Biochemist: The target is a FERM domain-containing protein from Streptomyces: MPSKFVTPDPQEIVNALGVEPETTGETQTTVNLVDVTGEDLTFSYDAVGQSVTVRWCTPSGKVLLNMFREGAILLRVQEGDGETRLVVEFETGDTSGELRVQVFPEVSITETSLFS

The starting nanobody, numbered sequentially along its chain, is: EVQLVESGGGLVQAGGSLRLFCAASGFTSDRYLDAWLRQAPGKRREWVADISSDGEIDYADSVKDRFTISRDNAKNTVSLQMNSLKPEDTAIYFCARLTIRVEFGGQYILTVKMYWGQGTQVTVSS

Structure prediction before any mutation:
Amino acid sequence: MPSKFVTPDPQEIVNALGVEPETTGETQTTVNLVDVTGEDLTFSYDAVGQSVTVRWCTPSGKVLLNMFREGAILLRVQEGDGETRLVVEFETGDTSGELRVQVFPEVSITETSLFS
Amino acid sequence: EVQLVESGGGLVQAGGSLRLFCAASGFTSDRYLDAWLRQAPGKRREWVADISSDGEIDYADSVKDRFTISRDNAKNTVSLQMNSLKPEDTAIYFCARLTIRVEFGGQYILTVKMYWGQGTQVTVSS
Repeated sequence: MPSKFVTPDPQEIVNALGVEPETTGETQTTVNLVDVTGEDLTFSYDAVGQSVTVRWCTPSGKVLLNMFREGAILLRVQEGDGETRLVVEFETGDTSGELRVQVFPEVSITETSLFS
Repeated sequence: EVQLVESGGGLVQAGGSLRLFCAASGFTSDRYLDAWLRQAPGKRREWVADISSDGEIDYADSVKDRFTISRDNAKNTVSLQMNSLKPEDTAIYFCARLTIRVEFGGQYILTVKMYWGQGTQVTVSS
């Protein structure tokens, strides 16, 4: 593999979000955002598989967003301008992009893809 | 600028009724979900009911058969009719809208965002 998926120390996630990341597979880490957001929202990443998953549901179980994206190269936790967010950069041979998961003050998810 | 503004809260005796309103303005997305949530003192925010832009409705079990959510598209308002109120229904009630927007061009942009009103107090006396 010519690139790797750089992820933060789990303590950075705890410090920014107050959420303990959980190992949910050999290489997968899951951040359950329900307590910090009040939403049925989970963010998972796999440093070996170079992928992320975002799942957001209503309390009734209606799926609002179920996203899986490969080609992740960098996950950051950002605090700034009164906001707290998870940001993932993606790069493949023919696409690049960004996923922003704003957690505070309100939930906002933006995904951008650019084809080359 | 987008806004959600709740109204209709107040003090009511147990067994009584109250109707909440949520006025939405400035929204441009045609795909969205409107919801009522509530937060009692010392508790987490609790989902009460939701209605999609397609008109699909769901309720929490604790309010089913007592509460009715509805939407008036002409007035861009969502209402919550609350009947047979109990002291346990005492809370700040929040209106929320989740919007989904997809843009295409030389790039793809998906935006999913939750908007909240400031809340309206409902107090049910015993």

Structural biologist: All structures and binding outcomes here are computed predictions, not laboratory measurements.

Biochemist: The first trial changes the binder's L to K at position 110 and K to D at 113, both in CDR3. L110 shares a backbone hydrogen bond with target E111, while K113 touches target S108 and forms a salt bridge with E106. Is the variant predicted to bind less or more avidly?

Structural biologist: About equally, so the parent sequence stays. K110 keeps the backbone bond, and D113 hydrogen-bonds to target S108. The salt bridge appears dispensable.

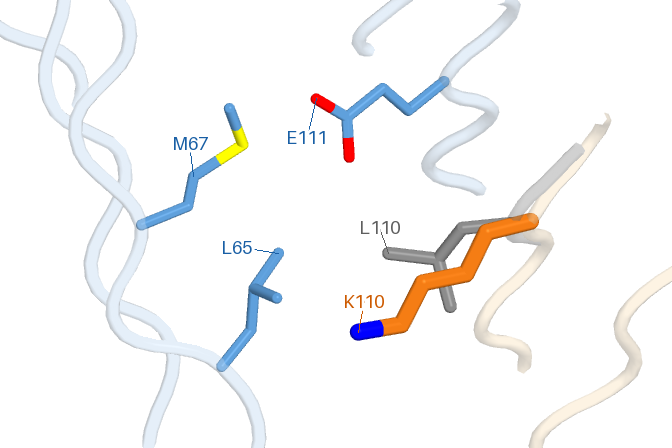
L to K at position 110, with the old side chain gray, the new one orange, and target L65, M67 and E111 blue. The close-ups each come from a single predicted structure, whose polar contacts are dashed; some don't hold up in repeat predictions, and the text doesn't count them.

Biochemist: Next come Q to G at position 107 and T to V at 111. Q107 rests against target T112 and L114; T111 grazes target I109 and T110. What is the expected outcome?

Structural biologist: Probably improved binding, and both changes carry forward. G107 only brushes target S113 through F115, and V111 keeps the same light contacts. Glycine may relax the loop, or valine may favor a strand shape, but their effects aren't separated.

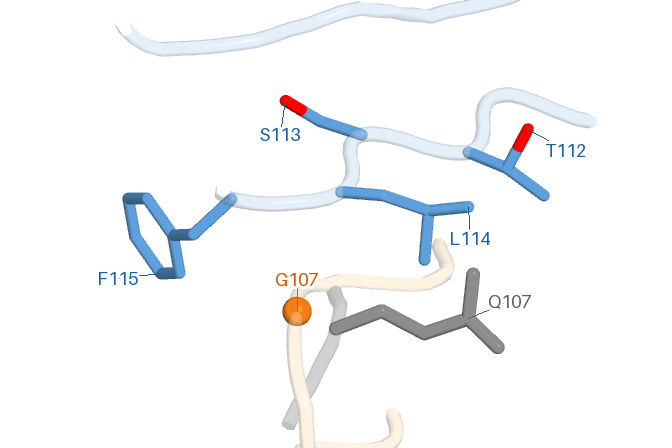
Q to G at position 107, beside target T112 through F115.

Biochemist: Take G to E at position 106, which skims target L114 and F115, with V to L at 111, near target I109 and T110. Is that an upgrade?

Structural biologist: No, more of a predicted sidegrade, and neither is kept. Binder E106 gains a backbone hydrogen bond to target F115 without evident benefit, while L111 remains peripheral.

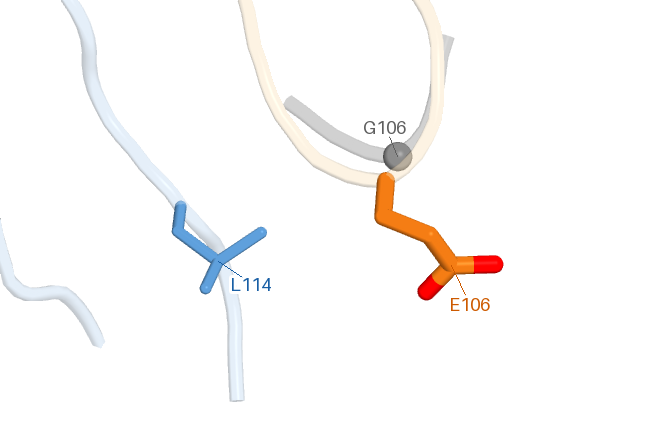
G to E at position 106, beside target L114.

Biochemist: Now V to W at position 111 and V to F at 112. V111 has little contact, but V112 lies against target W56 and pairs with the backbone of target I109. Does this variant bind more tightly?

Structural biologist: No, predicted binding is weaker. W111 hydrogen-bonds to target S108 and touches T110, and binder Y108 reaches target F115. F112 keeps its backbone bond but trades target W56 for L65. Despite the added contacts, these rings may fit poorly.

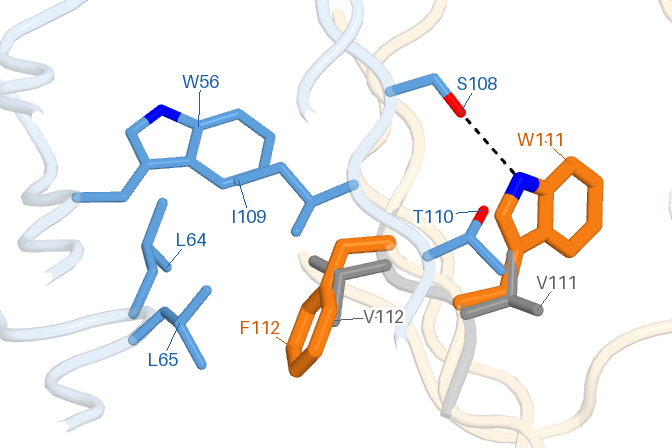
V to W at position 111 and V to F at 112, with target W56, L65, S108 and T110.

Biochemist: Binder Y108 contacts target E111 and S113, bonding to the latter's backbone. Is Y to L at position 108 likely to strengthen binding?

Structural biologist: No, it probably weakens it, and the binder can't be placed reliably. Tyrosine's flat ring and hydroxyl may suit that polar surface better.

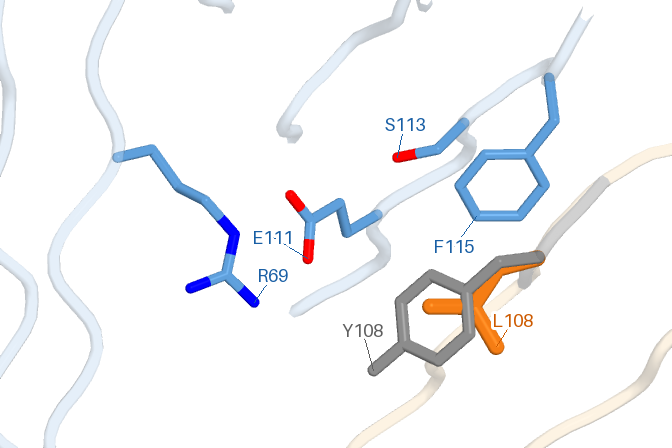
Y to L at position 108, with target R69, E111, S113 and F115.

Biochemist: Consider D to R at position 50, in CDR2, with G to E at 106. D50 forms a salt bridge with target K62; G106 grazes target L114 and F115. Less or more avid binding?

Structural biologist: Far less avid, by prediction, with no dependable arrangement. Arginine could repel target K62, though this trial doesn't isolate it.

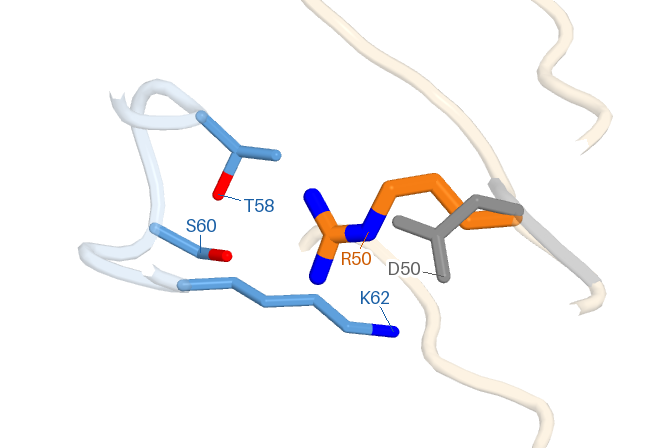
D to R at position 50, overlaid on the earlier design's pose, with target T58, S60 and K62.

Biochemist: In CDR3, L98 sits against target W56 and L64. What do you expect from L to R at position 98?

Structural biologist: Greatly improved predicted binding, making this the parent sequence. R98 forms a salt bridge with target E39 and lies against T58 and L64. Binder L33 now meets target T58 and K62, and binder D50 hydrogen-bonds to target S60. Arginine plausibly adds a matching charge while its long stem preserves packing.

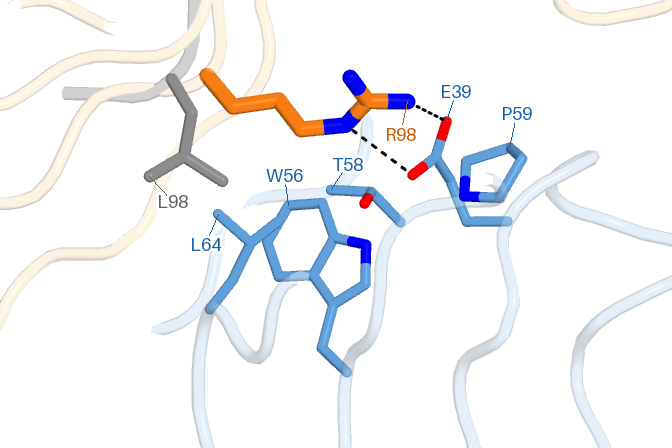
L to R at position 98, with target E39, W56, T58 and L64.

Biochemist: How about V to I at position 111 and K to L at 113? V111 brushes target I109 and T110, and K113 leans on target S108. An upgrade?

Structural biologist: No, a large predicted downgrade, with the complex unresolved. Leucine may suit that polar spot poorly, but either change could be responsible.

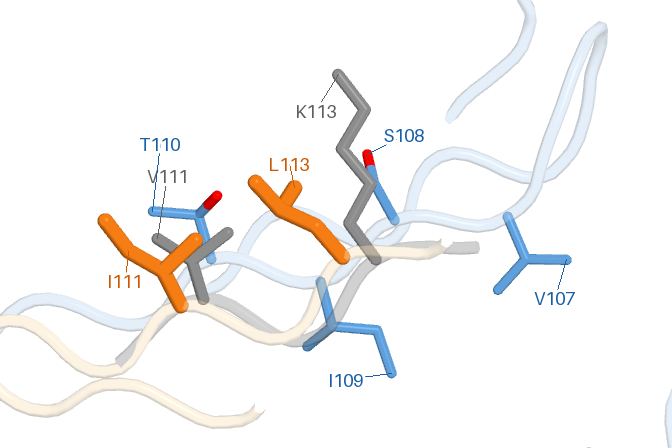
V to I at position 111 and K to L at 113, with target V107 through T110.

Biochemist: Next are G to F at position 107 and Y to E at 108. G107 skims target S113 through F115; Y108 touches and hydrogen-bonds to target E111 and S113. Is binding tighter?

Structural biologist: No, modelled binding is much weaker. F107 meets target L114. E108 keeps the backbone bond and touches target F115 but loses E111, while binder I109 leaves target T112. Losing tyrosine may hurt again, though losing glycine could too.

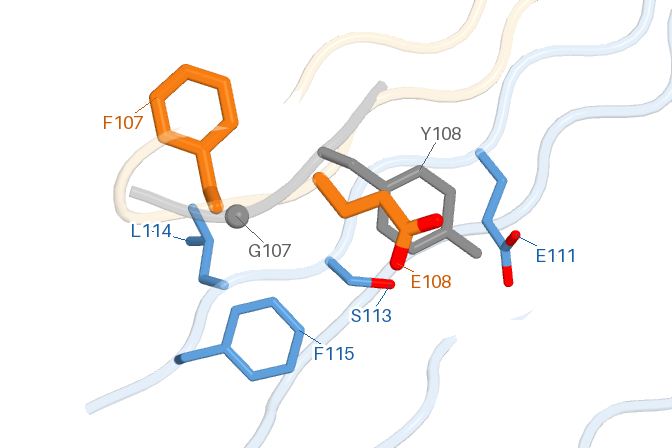
G to F at position 107 and Y to E at 108, with target E111, S113, L114 and F115.

Biochemist: Binder M114 contacts target E39 and W56 and pairs with V107's backbone; binder Y115 has no consistent partner. Are M to Y at position 114 and Y to H at 115 likely to strengthen binding?

Structural biologist: No, they are predicted to weaken it sharply, leaving no trustworthy placement. A rigid ring may not fit where flexible methionine does, although histidine's role is unknown.

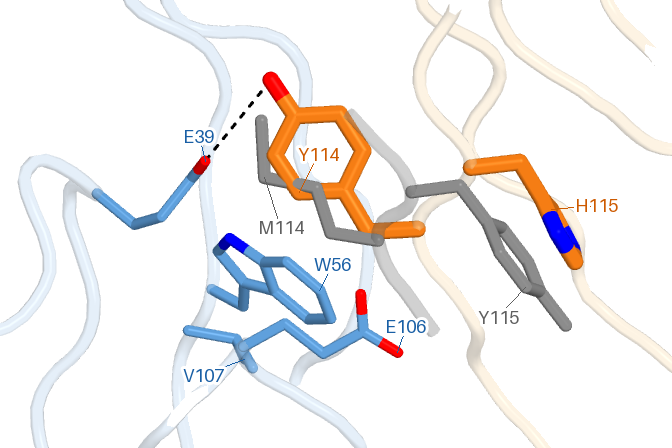
M to Y at position 114 and Y to H at 115, with target E39, W56, E106 and V107.

Biochemist: Now D to N at position 58, in CDR2, and L to D at 110. D58 touches target S60 and pairs with K62's charge; L110 bonds to target E111's backbone. Does this bind less or more avidly?

Structural biologist: Far less avidly in the prediction, and the geometry is uncertain. Possible causes are the lost charge pair and an aspartate beside acidic target E111.

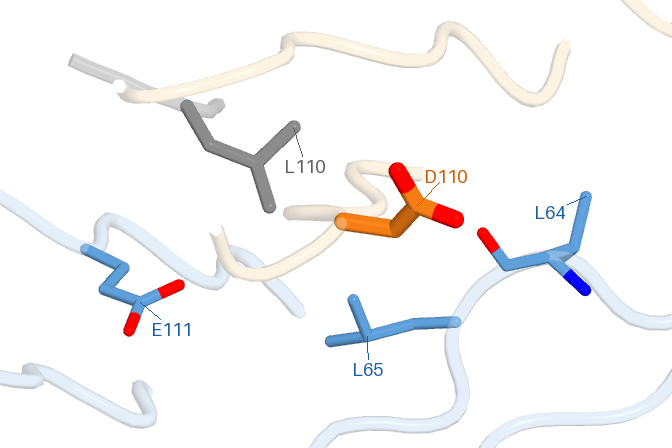
L to D at position 110, overlaid on the earlier design's pose, with target L64, L65 and E111.

Biochemist: Binder D50 engages target S60 and K62, and L110 still has its backbone bond. What is expected of D to S at position 50 with L to R at 110?

Structural biologist: Probably greatly diminished binding. No reliable structure emerges to explain it, though serine may not replace aspartate's polar interactions.

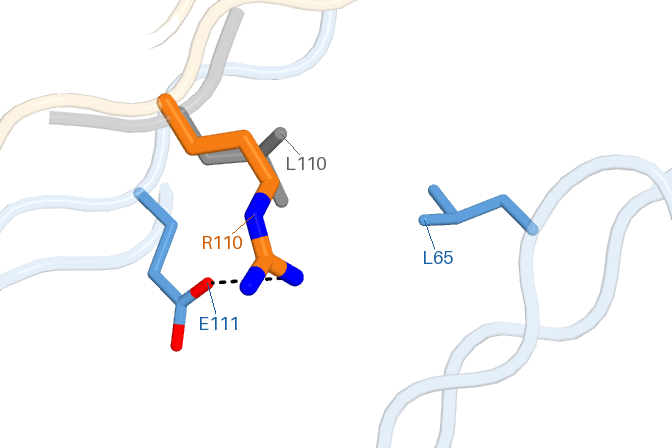
L to R at position 110, with target L65 and E111.

Biochemist: Take D to Y at position 58, which contacts target S60 and K62, and L to H at 110, which pairs with target E111. Is that an upgrade?

Structural biologist: Yes, a predicted upgrade, and both are kept. Y58 rests on target S60, and H110 retains the backbone bond. Target K62 now forms its salt bridge with binder E56 instead of D50 and D58. That rearrangement may help, but neither change earns sole credit.

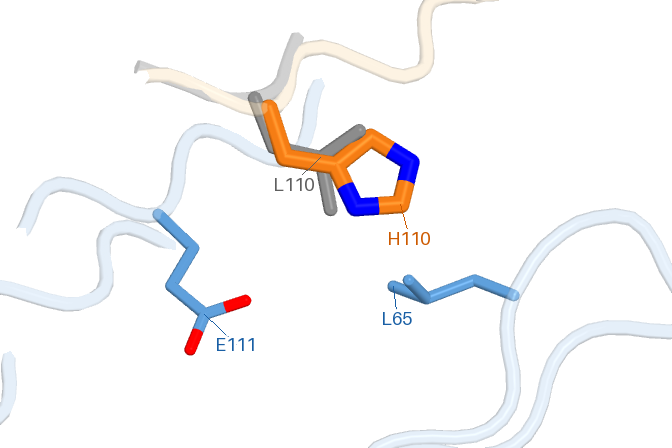
L to H at position 110, with target L65 and E111.

Biochemist: Binder V112 now nestles against target W56 and L65. Does V to A at position 112 tighten binding?

Structural biologist: No, computed binding is weaker. A112 keeps target W56 and its backbone bond but loses L65. Binder V111 also leaves target T110, although binder I100 gains target L64. Alanine seems too small for this hydrophobic patch.

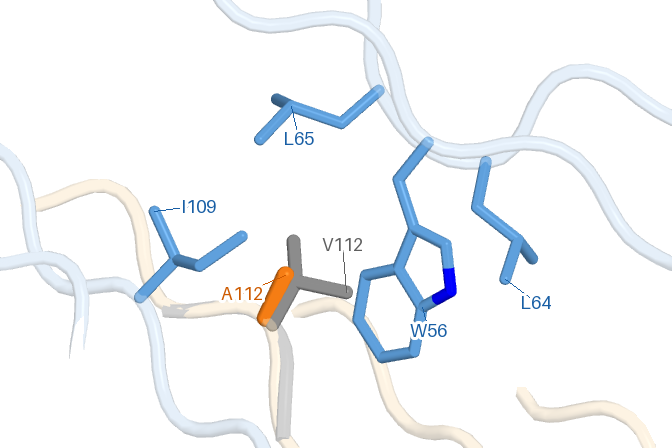
V to A at position 112, with target W56, L64, L65 and I109.

Biochemist: In CDR1, L33 touches target K62 and L64, while V112 covers that same patch. Are L to Q at position 33 and V to L at 112 likely to strengthen binding?

Structural biologist: No, they are expected to weaken it greatly, and no convincing complex results. Glutamine may spoil nonpolar packing, or leucine may be too large.

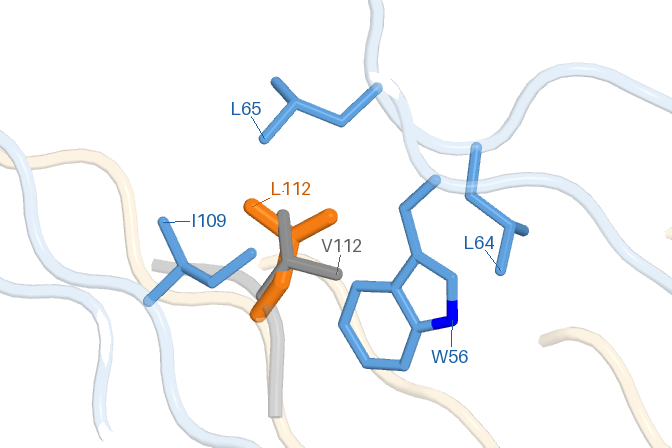
V to L at position 112, with target W56, L64, L65 and I109.

Biochemist: Consider D to N at position 50 and M to K at 114. D50 hydrogen-bonds to target S60; M114 lies against target E39 and W56. Less or more avid?

Structural biologist: Predicted binding is far less avid, with no settled placement. Lysine may be costly to bury beside target W56, even near E39, and asparagine may also contribute.

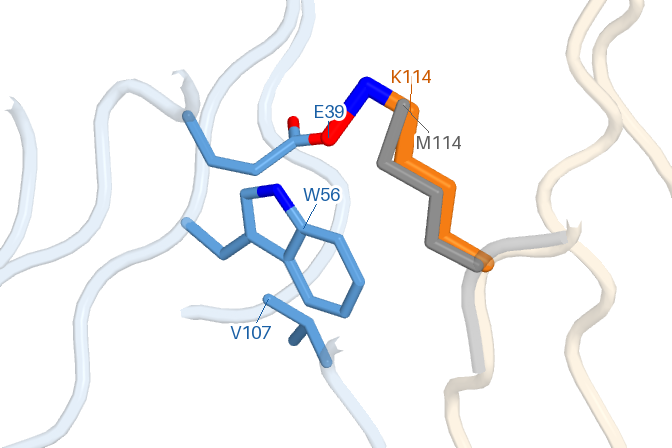
M to K at position 114, with target E39, W56 and V107.

Biochemist: Which design comes out best?

Structural biologist: The one carrying Y58, R98, G107, H110 and V111, with a confidently modelled interface and far better predicted binding than the start: EVQLVESGGGLVQAGGSLRLFCAASGFTSDRYLDAWLRQAPGKRREWVADISSDGEIYYADSVKDRFTISRDNAKNTVSLQMNSLKPEDTAIYFCARRTIRVEFGGGYIHVVKMYWGQGTQVTVSS

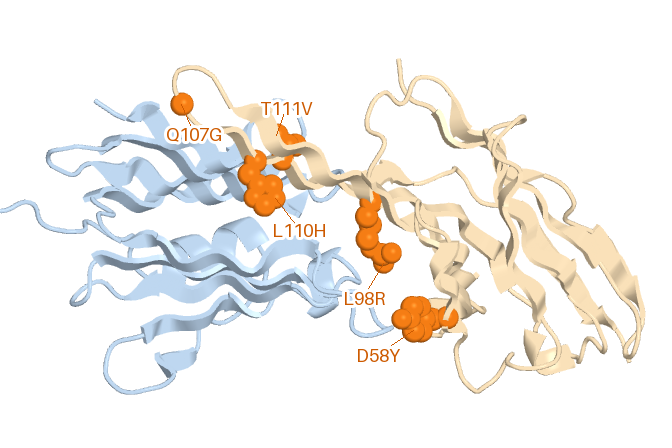
The whole final complex, with the target pale blue, the binder pale orange and side chains that differ from the start as orange spheres.

Biochemist: So what does this target want from a binder?

Structural biologist: The predictions favor a CDR3 strand whose positions 108, 110, 112 and 114 pair with the backbone of target S113, E111, I109 and V107. Single changes support arginine at 98 to reach target E39, tyrosine at 108, and a valine-sized hydrophobe at 112 against target W56 and L65.

Paired changes more tentatively favor glycine at 107 with valine at 111, and tyrosine at 58 with histidine at 110. They also suggest keeping the binder's nonpolar L33 and M114, its D50, and a polar residue at 113. The favored designs maintain an acidic partner for target K62 and avoid bulky rings at 111, 112 and 114, aspartate at 110 and lysine at 114.